Binding the helical face of rice KxDL protein LO9-177

The target is the KxDL motif-containing protein LO9-177 from Oryza sativa subsp. indica, and the binder is a 65-residue minibinder. All structures and binding outcomes here are computed predictions, not laboratory measurements.

Target sequence: MEKSPPETAAAAAEVAARFRSLVDTGDIGAIRQTQHLILGRLQDSNAVLTHFNEYSEQCFAEVSNDFASKTRLLKSMKDDLDHIFLKLRSMKSRLAATYPDAFPDGAMAKTMDQRPDLESPLD

Starting design: SKLAIVREVASLLNKIEAIFIELAPVFGSSGITGGDDYDEFLDIARAYKEYKAEIDKTVEVIANR

Modelled complex:
């Protein structure tokens, strides 16, 4: 279960968005110059950073498509759950009418105490 | 919105499970275990279990993004 804390998922998405923004401006150039000065002649830093940016963009696109696909799937499953819920309500209504003695008095009393959402025992 | 659908599904799961909790002892305590209603209840429970498993996987994927 545990959905990652929303802040973790949001932080990952924000990092991806900030990389895109940096590519669209001169900020990447400034960062690379600073790293180059610090690291001297190390060319691996630029190659690694460029590869990371390309990989991050690909991962973001894949995640976005997967999220949309999972959302559509969830909506389809919700429709099926609605049908299951309606079948169970119908069954409860039939069983309550046919076998009223099988239902616990406490459950019926608790339901009446809570002012049910207009579902009667005859539903 | 995508958050709305997750909330709707969670609410619906709660309602379905509440009915399962209410109905299961009706069959057990009344001896109604050899009829069409019991067979239908078991079919619905199997279908729900399968959908619940897929929903949990789908929500986990969404939550990890």
């Amino acid at each position: 279960m545990e959905k990652s804390p929303p802040e973790t998922a949001a932080a990952a998405a924000e990092v991806a968005a900030r990389f895109r923004s940096l590519v669209d401006t001169g900020d990447i150039g400034a960062i690379r110059q600073t790293q180059h000065l610090i690291l001297g002649r190390l060319q691996d830093s630029n190659a690694v950073l460029t590869h990371f940016n390309e990989y991050s963009e690909q991962c973001f696109a894949e995640v976005s498509n997967d999220f949309a696909s999972k959302t559509r799937l969830l909506k389809s499953m919700k429709d099926d759950l609605d049908h299951i819920f309606l079948k169970l309500r119908s069954m409860k209504s039939r069983l309550a009418a046919t076998y009223p003695d099988a239902f616990p008095d406490g459950a019926m009393a608790k339901t009446m105490d809570q002012r049910p959402d207009l579902e009667s025992p005859l539903d | 919105s995508k958050l709305a659908i997750v909330r709707e599904v969670a609410s619906l799961l709660n309602k379905i499970e509440a009915i399962f909790i209410e109905l299961a002892p009706v069959f057990g305590s009344s001896g109604i275990t050899g009829g069409d209603d019991y067979d239908e209840f078991l079919d619905i429970a199997r279908a729900y279990k399968e959908y619940k498993a897929e929903i949990d996987k789908t929500v986990e994927v969404i939550a990890n993004r």

The starting design lays two helices along a helical stretch of the target. On binder helix 1, I5 and V9 meet target L74 and K78, while L12, L13 and I16 gather around target L81. Farther along, binder I19, F20, L23 and F27 cover the target from F85 to L95. Helix 2 runs back alongside, placing F41 against target M91, I44 against target K87 and L88, and Y51 in a hydrogen bond with target D80. Salt bridges link binder E22 to target K92, binder D37 and E40 to target R94, and binder R65 to target D66. Each variant is built on the running best, initially this design, and compared with it.

1. If I32Y+E40L+F41V is made, binding to the target is likely to be poorer. In the running best, loop residue I32 rests on target Y99, binder E40 and F41 both touch target M91, and E40 pairs with target R94. The variant has no reliable pose, so its new contacts are unknown. Leucine cannot keep the salt bridge and valine has less reach than phenylalanine, but the loss cannot be assigned to any one change.

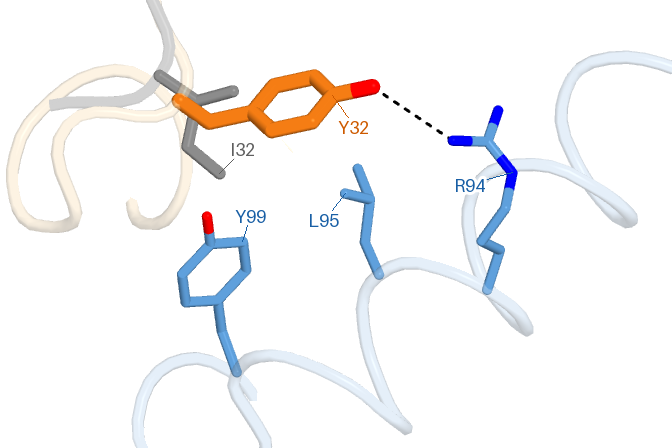
I32Y near target R94, L95 and Y99, with the old binder laid onto the new pose, the old side chain gray, the new one orange and target residues blue. Only one of the repeated predictions is pictured each time, with dashes for its possible hydrogen bonds; some don't hold up in repeat predictions, and the text doesn't count them.

2. After I5W+L12Q+R65N, the binder is predicted to lose affinity relative to the running best. Binder I5 ordinarily lies against target L74, K75 and K78, and binder L12 against target L81, D82 and F85, while binder R65 pairs with target D66. No dependable placement emerges for the variant. A bulky ring at position 5 or a polar amide at position 12 could disturb the nonpolar packing, though neither is tested alone.

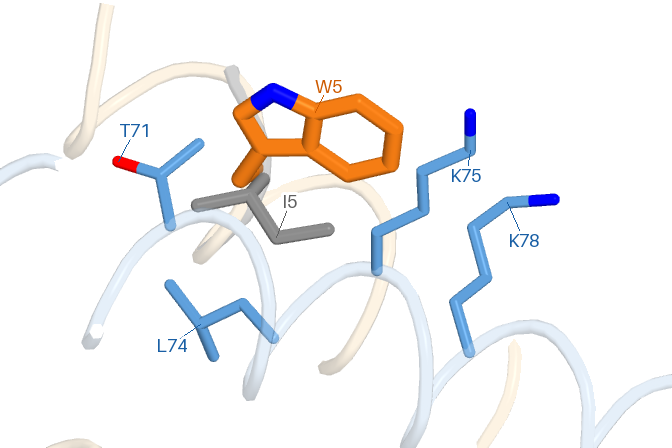
I5W beside target T71, L74, K75 and K78, with the old binder overlaid on the new pose.

3. For V9Q+I16L+F20I, predicted binding to the target is lower. All three changes fall on the hydrophobic face of helix 1, where V9 touches target L74 and K78, I16 touches target L81, I84 and F85, and F20 touches target L88. The new arrangement is too uncertain to read. Adding polarity while reshaping two central side chains plausibly spoils the fit.

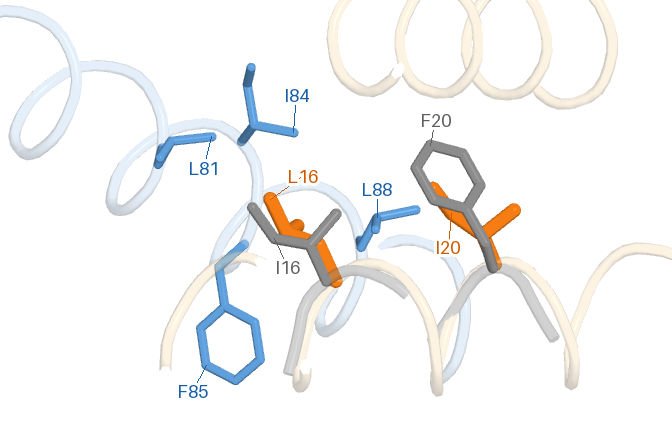
I16L and F20I among target L81, I84, F85 and L88, with the old binder superimposed.

4. Predicted affinity for F41W is compromised. Binder F41 sits against target M91, and with tryptophan in its place the binder cannot be positioned with confidence. Both residues are aromatic, so the likely difficulty is the size or shape of the larger ring. More hydrophobic surface is useful only where it fits.

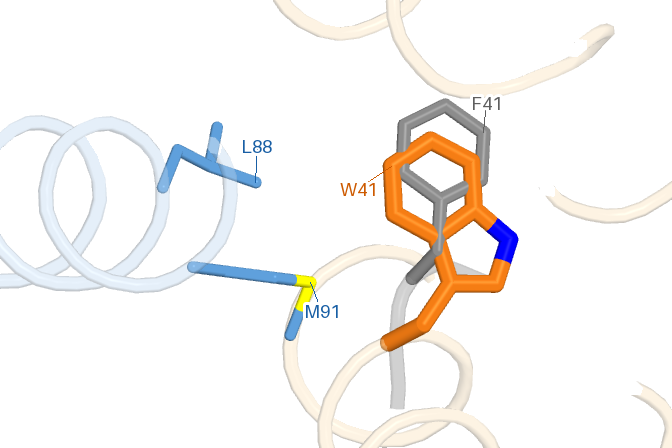
F41W next to target L88 and M91.

5. If I5L+E22K+E54I is made, binding is likely to be poorer. Beforehand, binder I5 contacts the patch around target L74, binder E22 pairs with target K92, and binder E54 leans on target M77. The variant yields no trustworthy contacts. Charge reversal at position 22 is a reasonable suspect, since it would put lysine beside lysine, but the other changes may contribute.

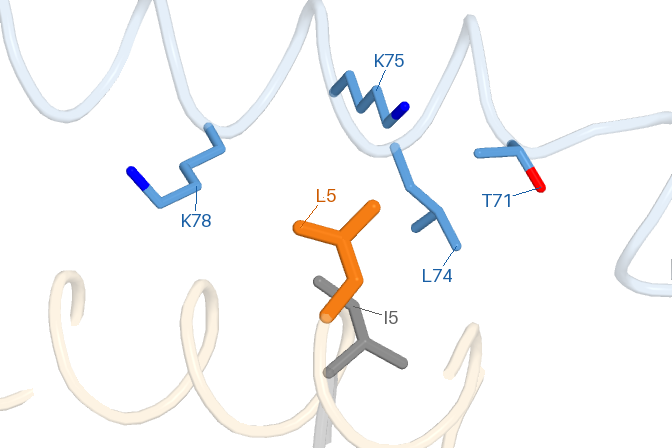
I5L near target T71, L74, K75 and K78, with the old binder overlaid.

6. After V61E, the binder is expected to show parity in affinity with the running best. Binder V61 touches target K70, and glutamate keeps that contact while adding a salt bridge. The pose also shifts: the binder's N-terminal end reaches target F52, N53 and F60, but binder V9 leaves target L74, binder Y51 leaves target M77, and the bridge from binder R65 to target D66 breaks. These gains and losses may cancel. The starting design remains the running best.

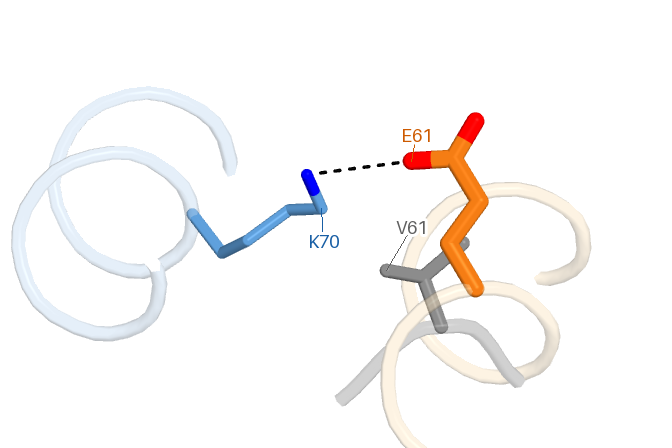
V61E beside target K70, with the old binder laid onto the new pose.

7. For I19E, predicted binding to the target is higher. Binder I19 lies against target F85, L88 and R89, and glutamate retains these neighbors while forming a salt bridge with target K92. Nearby, binder L23 trades target M91 for L88. Glutamate probably suits this site because its methylene groups continue the packing while its carboxylate complements a positively charged edge. I19E is carried forward.

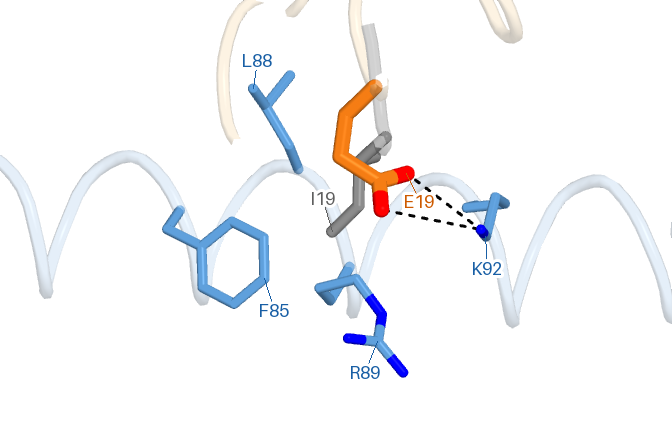
I19E among target F85, L88, R89 and K92.

8. Predicted affinity for R65Q is essentially unaltered. In the new running best, binder R65 has no persistent target contact. Glutamine touches target D66 and hydrogen bonds to it, and further contacts appear with target R20, M108 and M112. A hydrogen bond at an exposed chain end competes with water, which may explain why it adds so little. The change is not kept.

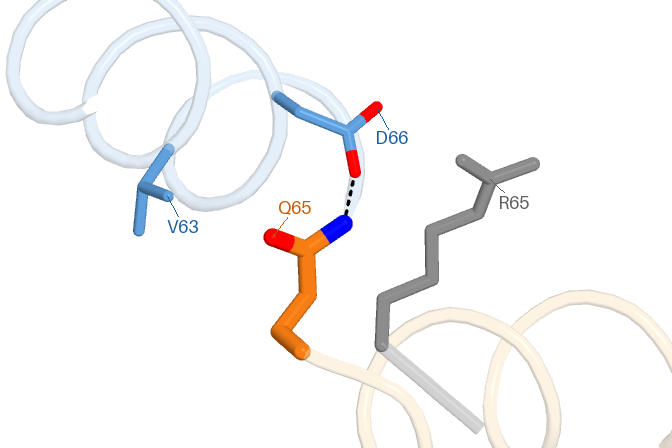
R65Q near target V63 and D66, with the old binder superimposed.

9. If F27V is made, binding is likely to be poorer. Binder F27 covers target M91 and L95, whereas valine touches target V15 in a shifted pose. New contacts form with target L42, but binder L23 loses target F103 and binder Y48 loses target L81. The aromatic ring appears to help seat this end of helix 1 across a gap that valine is too short to span.

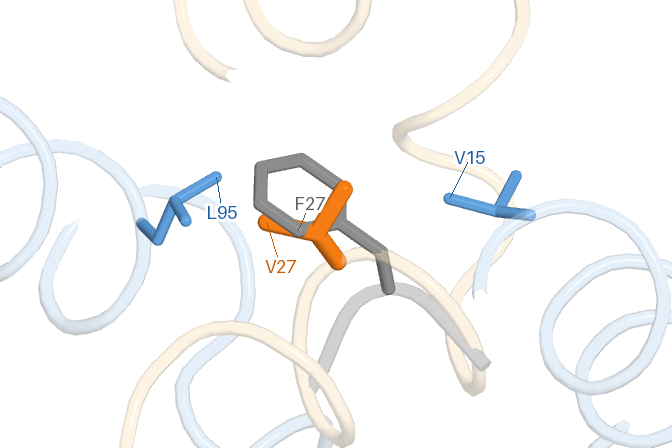
F27V with target V15 and L95, the old binder overlaid on the new pose.

10. After I5L+L12V+I62L, the binder is predicted to roughly match the running best in affinity. Leucine at position 5 keeps target L74 and K75 and adds K78. Valine at position 12 keeps target L81 and D82 but gives up F85, and leucine at position 62 holds target K70 while exchanging F67 for L74. All three remain aliphatic, which probably explains why the set is tolerated. This variant is not adopted.

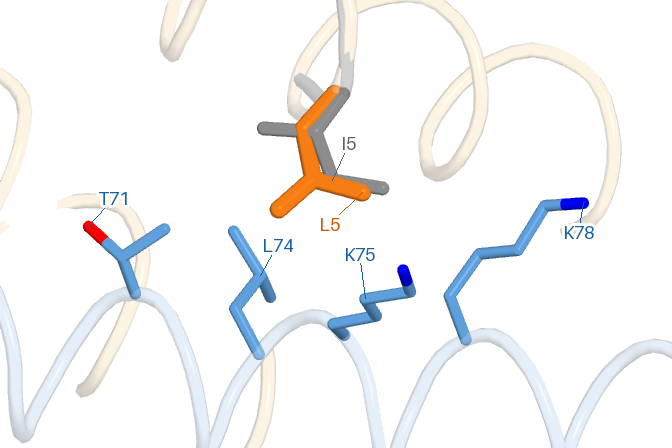
I5L against target T71, L74, K75 and K78, with the old binder superimposed.

11. For I5Q, predicted binding to the target is far lower. Binder I5 rests on target L74 and K75 in the running best, and glutamine leaves the complex without a credible pose. This single change suggests that the site needs nonpolar packing, since burying an amide costs hydrogen bonds to water. That reading agrees with the tolerance of leucine in variant 10 and points to the accompanying changes in variant 5.

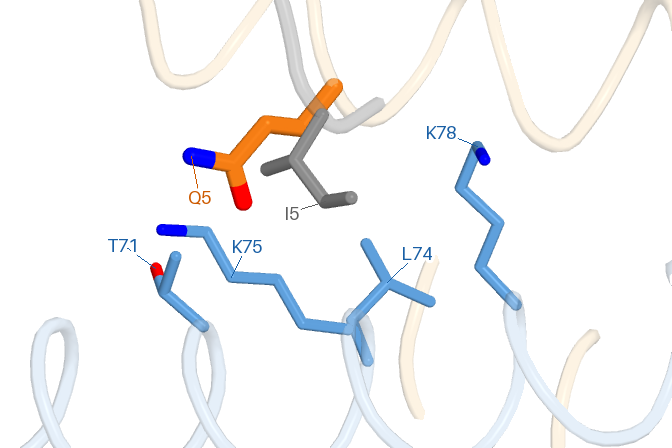
I5Q beside target T71, L74, K75 and K78.

12. Predicted affinity for S30K+I44L+R65N is improved. Binder S30 only grazes target A102, whereas lysine lies along target Y99 and forms a salt bridge with target D101. Leucine at position 44 keeps target K87 and L88 and adds I84. Asparagine at position 65 brushes target D66, where arginine has no lasting contact. Elsewhere, binder Y51 gains target L81 and binder I16 loses target I84. The new charge pair and the repacked center are both plausible contributors, but their effects are not separated. All three changes are carried forward.

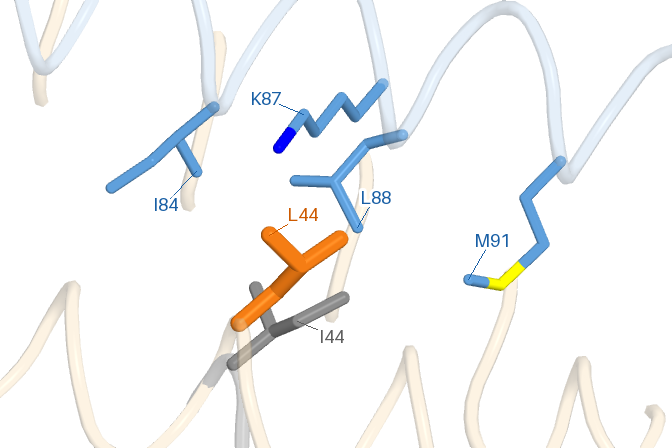
I44L among target I84, K87, L88 and M91.

13. If K2V+L12V+V61E is made, binding is likely to be slightly better. Binder position 2 gives up target F67 for glancing contact with T71 and L74. Position 12 retains target L81 but loses D82 and F85, and glutamate at position 61 adds a salt bridge to target K70. Binder I16 also regains target I84. The bridge may help, yet V61E alone gives no clear predicted gain in variant 6, so the source of this small advance is unresolved. The three changes join the running best.

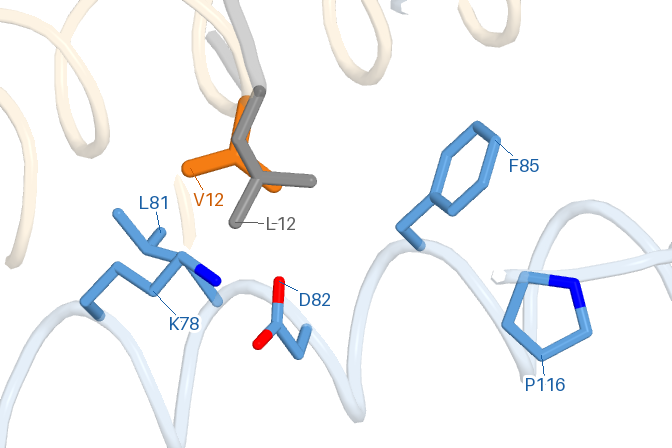
L12V near target K78, L81, D82, F85 and P116.

14. After V12L, the binder is expected to stay level in affinity with the running best. Restoring leucine extends this position's reach from target L81 alone to D82, F85 and P116 as well. Meanwhile, binder I5, I16 and E19 lose target K78, I84 and R89, respectively. Either aliphatic residue seems adequate here, which suggests that L12V contributes little to the preceding result. The running best keeps valine.

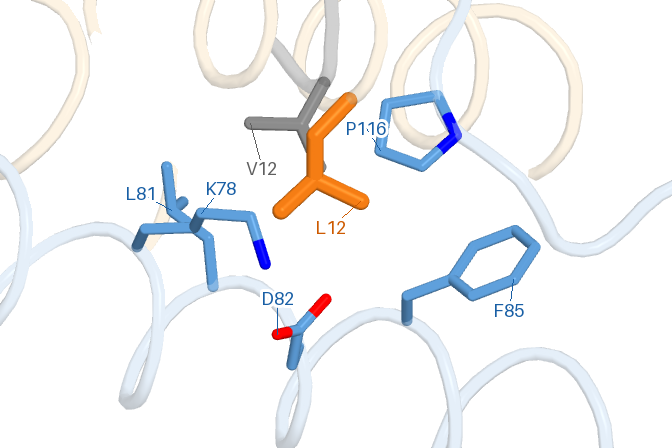
V12L near target K78, L81, D82, F85 and P116.

15. For E8Y, predicted binding to the target is lower. Binder E8 scarcely reaches target K78, while tyrosine settles against it. However, binder E19 loses its contact with target R89, and binder E19 and E22 now lie close to target D113 and D105, respectively. Repulsion between these acidic groups, perhaps with the removal of a negative charge near target K78, may outweigh the added packing. The change is not kept.

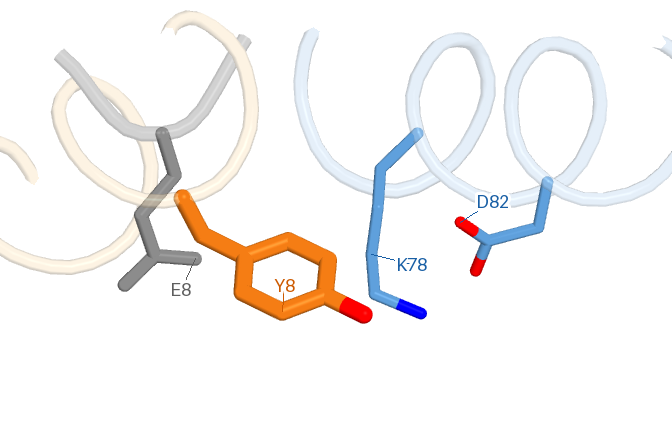
E8Y beside target K78 and D82.

16. Predicted affinity for N14L is about unaltered. Binder N14 has no regular partner on the target, while leucine meets target A12 and V15, and other helix 1 residues pick up target F19 and V23. These contacts involve the target's N-terminal region, outside the main site, and do not explain the flat result. The running best stands.

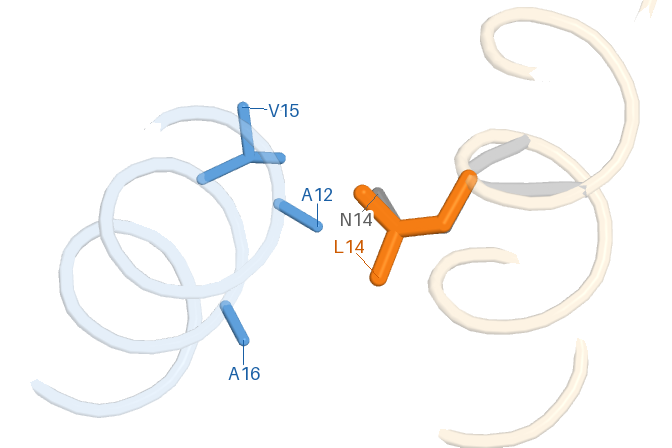
N14L near target A12, V15 and A16, with the old binder overlaid.

The best design overall is variant 13, which carries K2V+L12V+I19E+S30K+I44L+V61E+R65N. Its predicted binding is far better than that of the starting design, although confidence in its modelled interface is moderate.

Final design: SVLAIVREVASVLNKIEAEFIELAPVFGSKGITGGDDYDEFLDLARAYKEYKAEIDKTVEEIANN

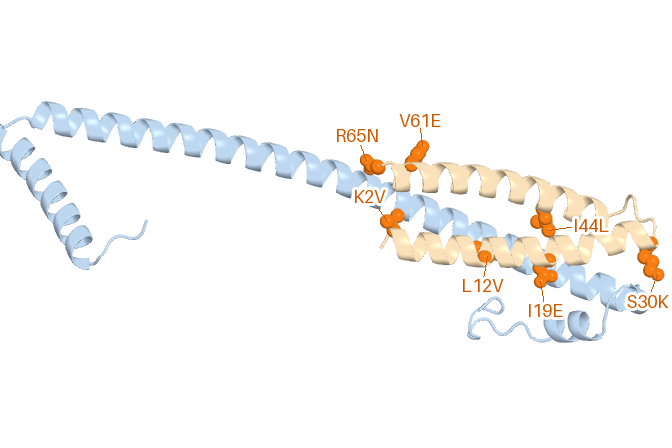
The whole final complex, with the target pale blue, the binder pale orange and side chains that differ from the start as orange spheres.

The predictions favor a binder that lays a hydrophobic strip along target L74, M77, L81, I84, F85, L88, M91 and L95. The clearest preferences are a branched aliphatic residue at binder position 5, phenylalanine over valine at 27, and phenylalanine over tryptophan at 41. Position 12 accepts valine or leucine. Binder V9, I16, F20, L23, L44 and Y51 fill out the modelled strip, though none is tested alone.

Along the edges, the predictions favor complementary charge, most clearly glutamate at binder position 19 facing target K92. The best design also pairs binder E22 with target K92, binder D37 and E40 with target R94, binder K30 with target D101, and binder E61 with target K70, with less evidence for each individually. The predictions argue against polar residues in the strip, especially at position 5, against tyrosine at position 8, and more tentatively against bringing like charges together. Extra contacts at the binder's C-terminus or outside the main site bring no predicted benefit by themselves.